Researcher: A tyrosine stands out from one helix of the target site, between a strip of greasy side chains and a pair of histidines. The target is an RNA polymerase sigma-70 region 2 domain-containing protein from Microbacteriaceae, and the binder is a nanobody, numbered sequentially along its chain.

Target: MNLLVAGDQAAFGEIYDQLNLATFAICRHHLGTPDAVDEAMRGLWLYIWQNAAMLAGLDGSPWSIIIATAEHHAQFHARTESLAREHSVA

Starting nanobody: EVQLQASGGGLVQAGGSLRLSCAASGSDSGFPLAAWYRQSPGKERELVAKSLFGHTSYADSVKGRFTISNDAAKNTVDLQMNSLKPEDTAVYYCNANLLSPSSPYGGGDGVWGQGTQVTVSS

Structure prediction before any mutation:
């Protein structure tokens, strides 16, 4: 079953319902504050929505694709969080 | 400001091989979602291959002959083209939807590299 369908709000809602808790756990693992976790979650799911057509049809399961995307996004935002703290010290 | 640099095109005889490479500069986040496209004279640009961290998809016309791969150490996405045919002649373009401090959520069409010409002679 391919749940990544461009522009399909119902399909997007189904995959969000299945994976929001797992992606939240990934974000929480990498990020130091609740605000950073919330921001990363919003950014992640916006990215998935906007890129659904390109994500569709990749081999592997929609779950493995979204988990890999979440890991990448969380790591990116963790570096951004760290850099913001460094600049605020100056 | 992310920039993509495509290289590896050239002239090759039918049955030959080429390896295209797309390198990112100005980004330290790697290639989360990347693709190769091509455009032949008089035709619309078509998707050839796409990848996300080892997950791939290919156009039917190139399956079994082309392989897209990421090299995280070099920060590149490559297209190995084997068993080339005259109909593979085209300008090849790379595209990536990268995260950056100025675009922390990605979005849009991503970033495009300049095209590299591939010419396959009979």
């Amino acid at each position: 079953m391919n749940l990544l369908v461009a522009g399909d709000q119902a399909a997007f809602g189904e995959i969000y319902d299945q994976l929001n808790l797992a992606t939240f756990a990934i974000c929480r693992h990498h990020l130091g504050t609740p605000d950073a976790v919330d921001e990363a979650m919003r950014g992640l799911w916006l990215y998935i929505w906007q890129n659904a057509a390109m994500l569709a049809g990749l081999d592997g399961s929609p779950w493995s694709i979204i988990i890999a995307t979440a890991e990448h996004h969380a790591q990116f935002h963790a570096r951004t969080e760290s850099l913001a703290r460094e600049h605020s010290v100056a | 400001e992310v920039q993509l640099q495509a290289s590896g095109g050239g002239l090759v005889q039918a049955g030959g091989s080429l390896r295209l490479s797309c390198a990112a500069s100005g980004s330290d986040s790697g290639f989360p979602l990347a693709a190769w496209y091509r455009q032949s004279p008089g035709k619309e640009r078509e998707l050839v291959a796409k990848s996300l961290f080892g997950h791939t998809s290919y156009a039917d016309s190139v399956k079994g002959r082309f392989t897209i791969s990421n090299d995280a150490a070099k920060n590149t996405v490559d297209l190995q083209m084997n068993s080339l045919k005259p109909e593979d002649t085209a300008v090849y373009y790379c595209n990536a939807n990268l995260l950056s401090p100025s675009s922390p959520y990605g979005g849009g069409d991503g970033v495009w590299g300049q095209g590299t010409q591939v010419t396959v002679s009979s």

How do they meet?

Modeller: Every structure and outcome here is a computed estimate, and none has been measured. That tyrosine is the target's Y47, under N97 of the binder's CDR3. CDR1 reaches the target's M54 and L55, CDR2 follows the loop around L58 and D59, and CDR3 extends across H72, H73 and F76. Each variant is compared with the parent, the best design so far.

Researcher: Do the swaps N97→Y and Y105→H make this nanobody a better binder?

Modeller: No, it is predicted to be a worse one. The binder's N97 hydrogen-bonds to the target's N51 and, through backbone, to Y47. Tyrosine loses both bonds and rests against N51 and M54. Histidine at 105 keeps the bond to the target's E39 but loses H77. Either loss could matter.

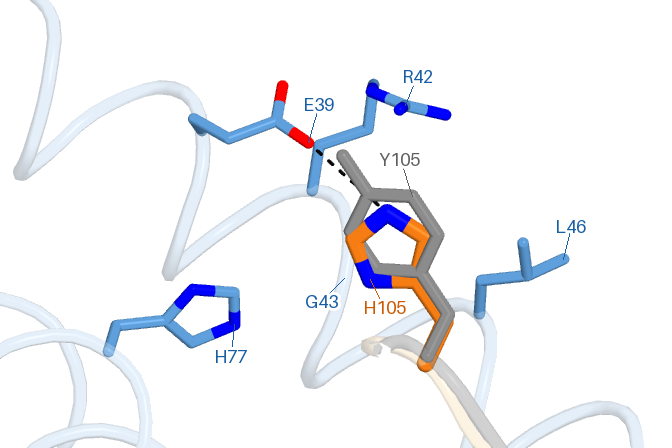
The binder's Y105→H near target E39, G43 and H77, with the old side chain gray, the new one orange and target residues blue. The close-ups each come from a single predicted structure, whose polar contacts are dashed; some don't hold up in repeat predictions, and the text doesn't count them.

Researcher: If G54→E and L99→F go in, is the complex more or less stable?

Modeller: More stable, by prediction. In CDR3, leucine 99 lies against the target's H72, H73 and F76. Phenylalanine keeps those and adds Y47 and T69, so a broad, flat ring seems to suit this aromatic patch. Position 54 only grazes the target's D59 before and after, making F99 the likelier cause. Both swaps enter the parent.

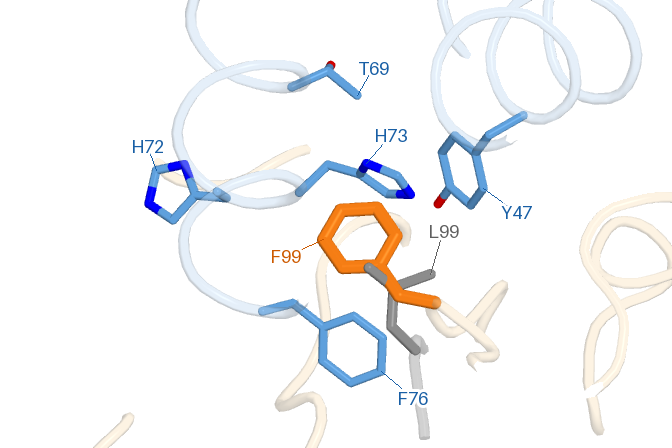
The binder's L99→F among target Y47, T69, H72, H73 and F76.

Researcher: Would H55→R with G106→S hurt the binder's grip?

Modeller: Yes, predicted binding weakens sharply. H55 in CDR2 nestles against the target's L58, S64 and I65. Arginine keeps L58 and the hydrogen bond to D59's backbone but leaves S64 and I65, suggesting that a compact ring fits better. Serine 106 loses glycine's faint touch on the target's L46 and may also restrict the loop.

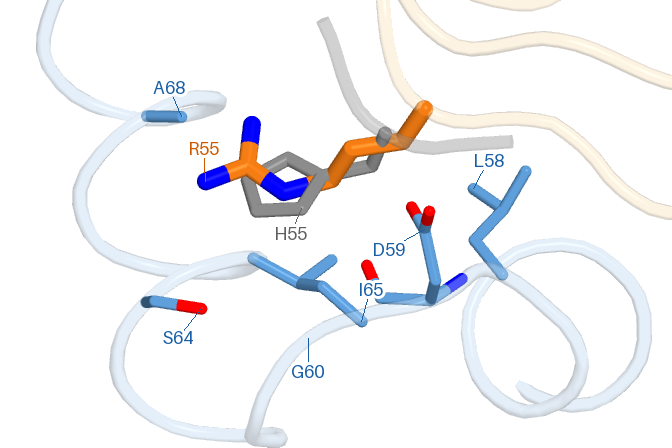
The binder's H55→R beside target L58, D59, S64 and I65.

Researcher: Would E54→R with H55→L be a gain or a loss?

Modeller: A large predicted loss, with no reliable placement of the binder. Leucine has no side-chain group to replace the histidine's bond to the target's D59 backbone, and arginine reverses the charge next door in CDR2. Without a dependable structure, I can't separate the effects.

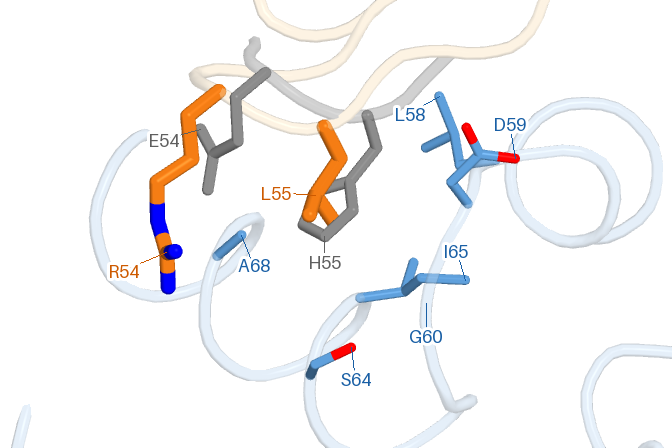
The binder's E54→R and H55→L near target L58, D59, S64 and I65.

Researcher: Do N97→W and G106→S improve the binder?

Modeller: No, it is expected to be far worse. Tryptophan only skims the target's Y47 and loses asparagine's hydrogen bonds, while the binder's F99 also comes off Y47. The big ring probably doesn't fit. Serine 106 again has no lasting contact, and it appears in an earlier large drop, so it may share the blame.

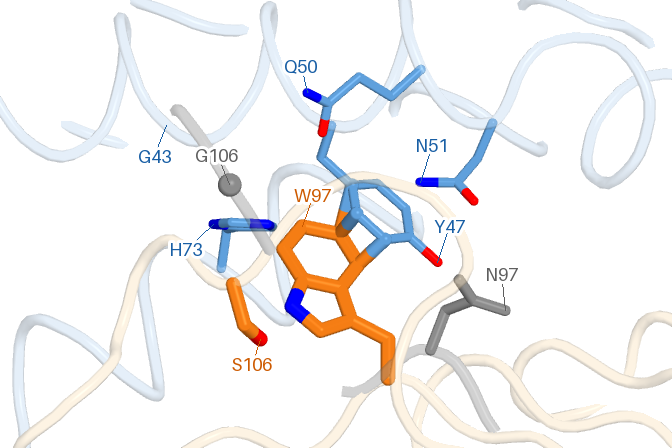
The binder's N97→W and G106→S near target Y47, Q50 and N51.

Researcher: With E54→T and F99→V, is the complex more or less stable?

Modeller: Less stable, as modelled. Valine still touches the target's Y47 and F76 but gives up T69, H72 and H73. It looks too short to cover the patch. Threonine 54 stays as marginal to the target's D59 as glutamate is.

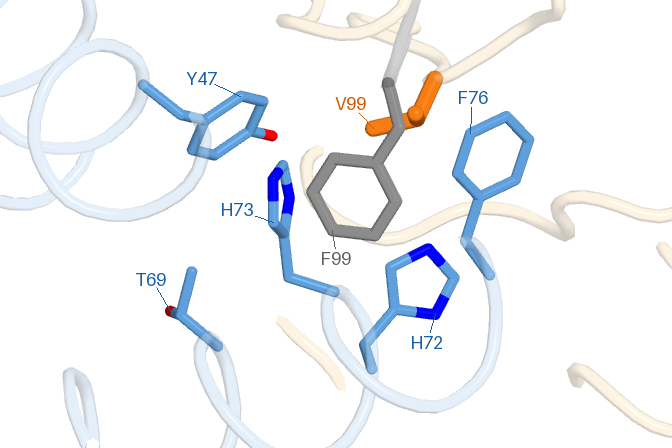
The binder's F99→V among target Y47, T69, H72, H73 and F76.

Researcher: Would D28→Q with K50→I weaken the grip?

Modeller: Yes, greatly, and the prediction finds no trustworthy arrangement. In the parent, K50 of CDR2 lies along the target's M54 and L58 and hydrogen-bonds to the backbone of M54 and A56. Isoleucine has no amino group to offer those carbonyls. D28 in CDR1 only brushes the target's R79, so I suspect the lysine matters more.

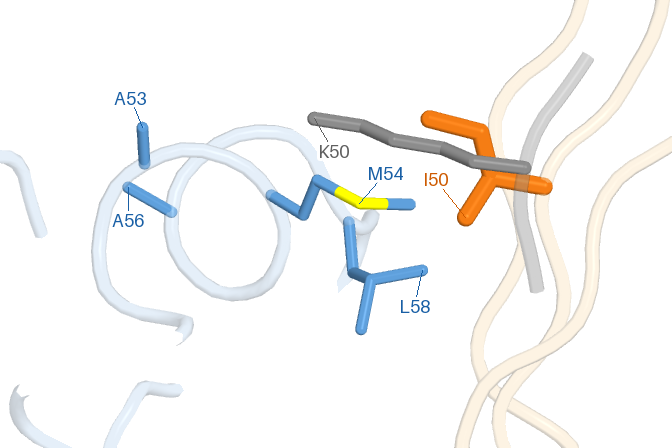
The binder's K50→I beside target M54, A56 and L58.

Researcher: Are L33→M and F99→L a gain or a loss?

Modeller: A computed loss. Methionine in CDR1 keeps leucine's contacts with the target's Y47, N51, M54 and L55. Leucine at 99 loses the target's T69, and elsewhere the binder's H55 slips off S64. This supports phenylalanine at 99, though methionine could carry a cost too.

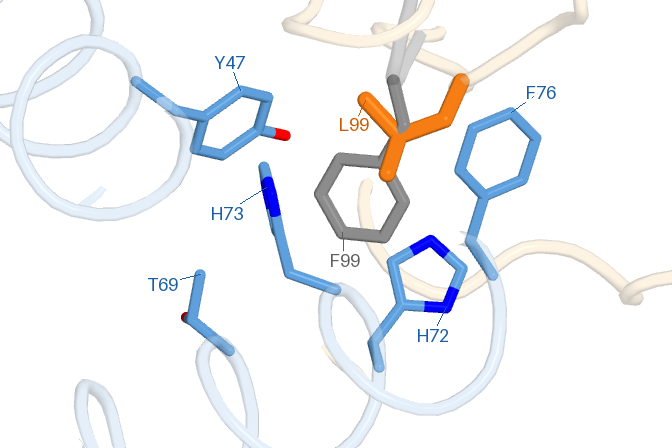
The binder's F99→L among target Y47, T69, H72, H73 and F76.

Researcher: Do F53→Q and N97→L make a better binder?

Modeller: No, a worse one is predicted. F53 in CDR2 covers the target's A68 and H72, which polar glutamine scarcely reaches. Leucine 97 keeps the backbone bond to the target's Y47 but trades N51 for M54. Lost ring contact and a bulkier residue at 97 are both plausible causes.

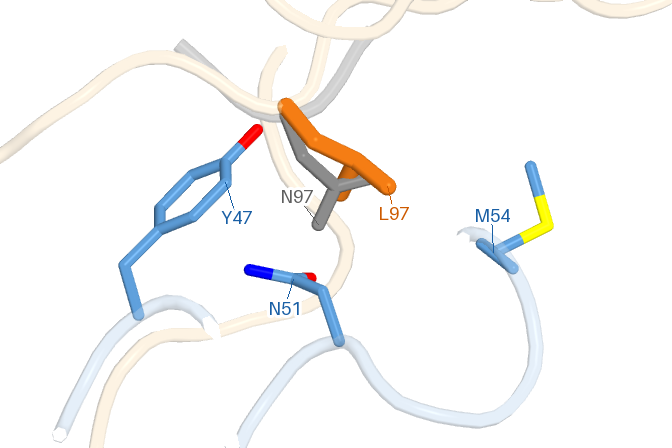
The binder's N97→L near target Y47, N51 and M54.

Researcher: If L33→E and F53→S go in, what happens to stability?

Modeller: The complex is predicted to be much less stable, with no convincing docking. Glutamate would bring a charge to the target's greasy M54 and L55, and serine is too small to cover A68 and H72 as phenylalanine does. Two hydrophobic contacts are probably lost together.

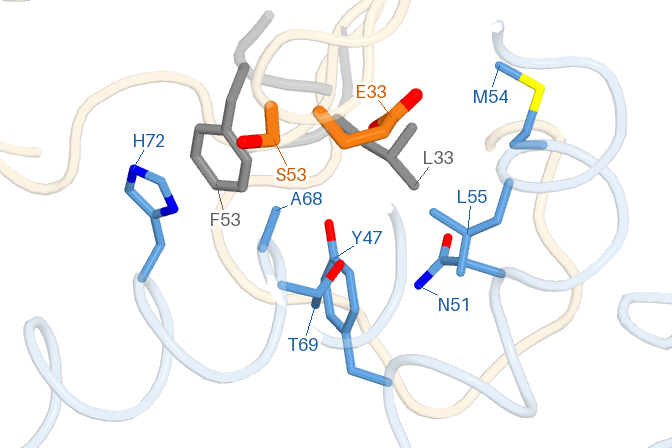
The binder's L33→E and F53→S, with the variant laid onto the parent's pose, near target M54, L55, A68 and H72.

Researcher: Would L33→S with T56→R hurt the grip?

Modeller: Yes, severely in the prediction, and the binder's position is again uncertain. Serine removes most of the leucine's nonpolar surface. T56 in CDR2 holds the target's D59 through its backbone, which arginine could in principle still do. That points toward position 33, without proving it.

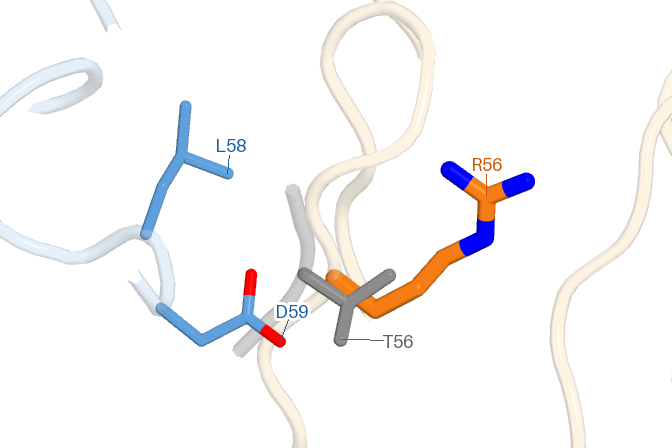
The binder's T56→R beside target L58 and D59.

Researcher: Would L33→F with S51→G be a gain or a loss?

Modeller: A large modelled loss. Phenylalanine retains only M54 from leucine's cluster of target Y47, N51, M54 and L55, and the binder's N97 loses its backbone bond to Y47. Shape seems to matter here as well as greasiness. Position 51 stays on the fringe of the target's L58, although glycine could loosen CDR2.

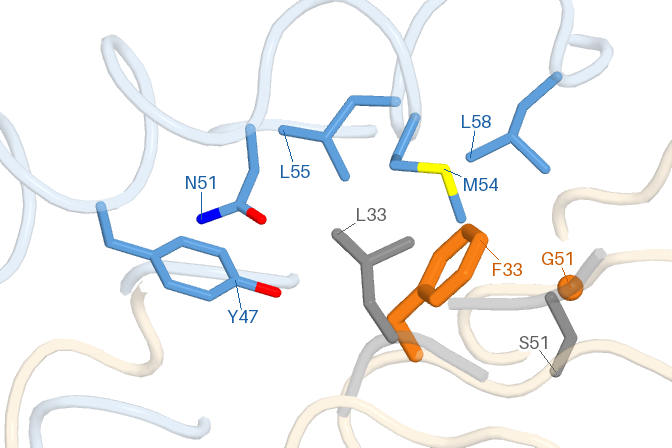
The binder's L33→F and S51→G near target Y47, N51, M54, L55 and L58.

Researcher: Do P101→L and G106→P make it a better binder?

Modeller: Yes, they are predicted to. Proline 101 in CDR3 meets only the target's F76, whereas leucine reaches along that helix to H77 and T80 as well. The binder's D28 also gains a backbone bond to the target's R79. Proline 106 makes only glancing contact with the target's Q50 but may stiffen the loop, so the credit can't be divided. Both swaps join the parent.

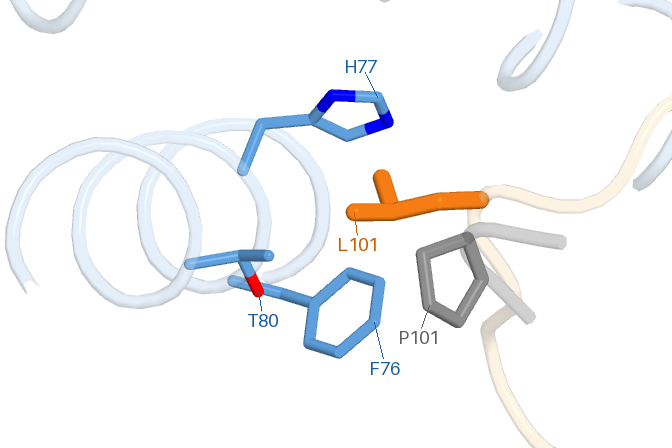
The binder's P101→L against target F76, H77 and T80.

Researcher: With S100→T and S102→D, is the complex more or less stable?

Modeller: Less stable, computationally. Position 100 just skims the target's F76 either way, and 102 has no persistent partner. The binder's Y105 loses the target's L46, perhaps through a shift in CDR3, but the contacts don't really explain the drop.

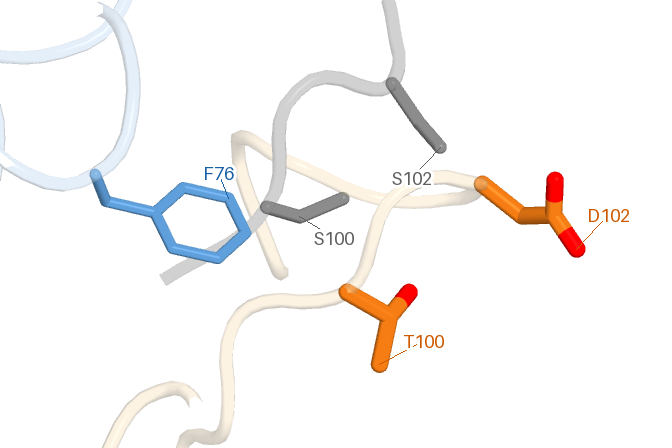
The binder's S100→T and S102→D near target F76, with the parent laid onto the new pose.

Researcher: Would D28→N with Y105→H hurt the grip?

Modeller: No, predicted binding holds about steady, and the parent stays. Asparagine keeps the backbone bond to the target's R79 and adds contact with F76. Histidine gives up the tyrosine's contacts with target G43 and L46 and its hydrogen bond to H73. Either these count for little or the swaps offset each other.

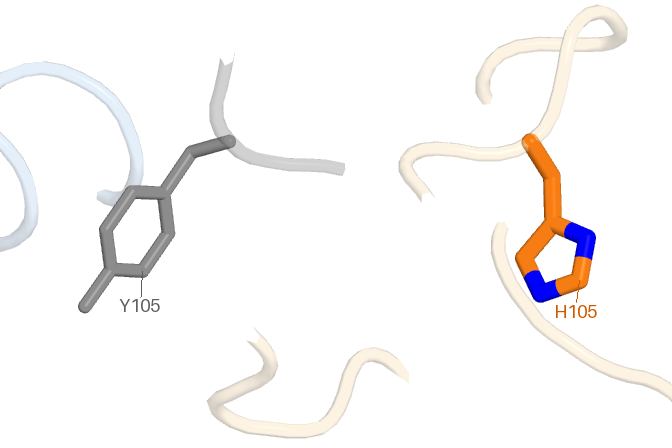
The binder's Y105→H, with the parent laid onto the new pose and no target residue close enough to draw.

Researcher: Are F99→H and G107→N a gain or a loss?

Modeller: A large loss is expected. Histidine keeps most of phenylalanine's neighbours and even hydrogen-bonds to the target's H73, but it loses T69, and the binder's L101 comes off F76. The patch appears to prefer a larger nonpolar ring. Asparagine 107 loses a faint touch on the target's Q50, and replacing glycine may strain the loop.

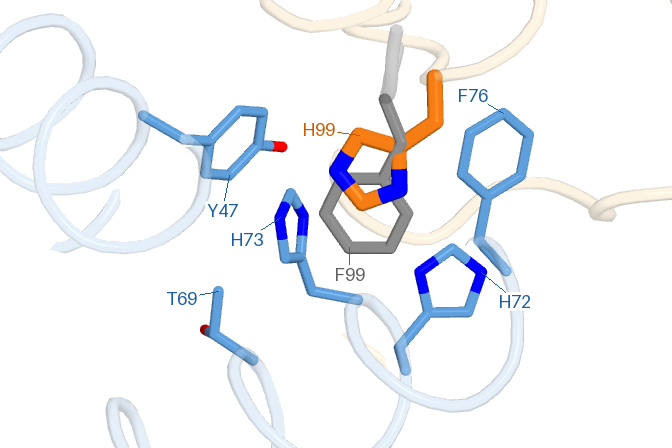
The binder's F99→H among target Y47, T69, H72, H73 and F76.

Researcher: Do D28→N and G108→S make a better binder?

Modeller: No, it is predicted to be much the same, so neither is kept. Asparagine again holds the target's R79 by its backbone and touches F76, so the charge at 28 looks dispensable. Serine 108 loses only glycine's marginal contacts with the target's Q50 and N51.

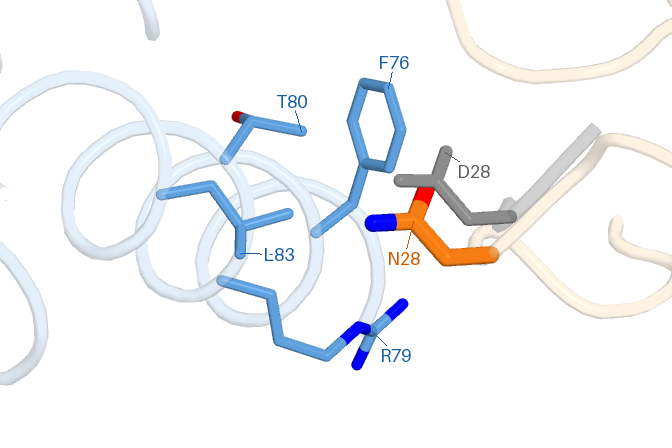
The binder's D28→N near target F76, R79 and T80.

Researcher: If T56→D and N97→A go in, is the complex more or less stable?

Modeller: About equally stable in the prediction, leaving the parent unchanged. Aspartate keeps the backbone bonds to the target's D59 despite bringing like charges together. Alanine loses the target's N51 but keeps both the contact and the backbone bond with Y47, and the binder's P106 gains a backbone bond to Q50. Since tyrosine, tryptophan and leucine at 97 all appear in poorer variants, small size may matter more than the bond to N51.

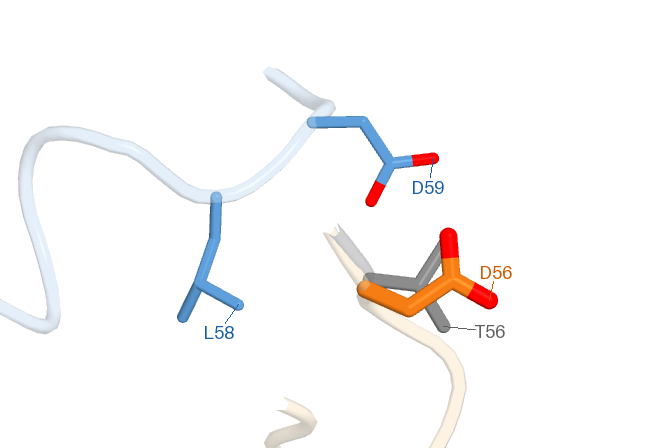
The binder's T56→D beside target L58 and D59.

Researcher: Which design is best overall?

Modeller: The one carrying G54→E, L99→F, P101→L and G106→P. It is predicted to bind better than the start, with moderate confidence in the interface.

Final nanobody: EVQLQASGGGLVQAGGSLRLSCAASGSDSGFPLAAWYRQSPGKERELVAKSLFEHTSYADSVKGRFTISNDAAKNTVDLQMNSLKPEDTAVYYCNANLFSLSSPYPGGDGVWGQGTQVTVSS

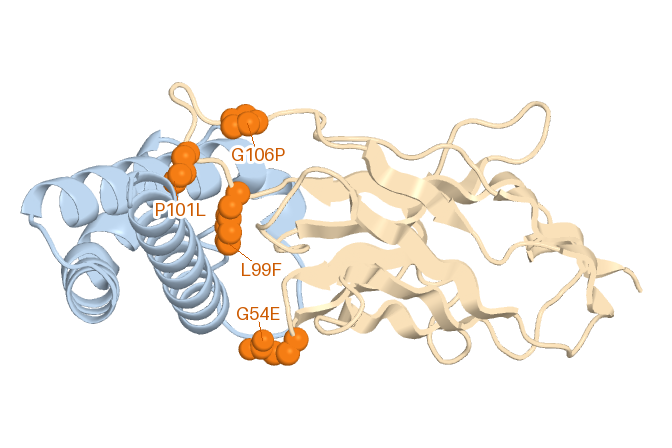
The final complex, with the target pale blue, the binder pale orange and side chains that differ from the start as orange spheres.

Researcher: What does this target want from a binder?

Modeller: The swaps come in pairs, so preferences at single positions are inferences. The predictions favor phenylalanine at binder position 99, spanning the target's Y47, T69, H72, H73 and F76, and leucine at 101 along F76, H77 and T80, accompanied by proline at 106. They favor leucine at 33 against the target's M54 and L55, and a small residue at 97 that preserves the backbone bond to Y47.

In CDR2, they favor lysine at 50 for the target's backbone carbonyls, phenylalanine at 53 over A68 and H72, histidine at 55 against L58, S64 and I65, and a backbone at 56 that pairs with D59. Positions 28, 105 and 108 look more forgiving.

They argue against bulk at 97, smaller or polar residues at 99 and 53, polar or aromatic residues at 33, and replacing K50 or H55. Serine at 106, asparagine at 107 and the T100 and D102 pair also appear only in poorer variants, so even loop positions with little target contact call for care.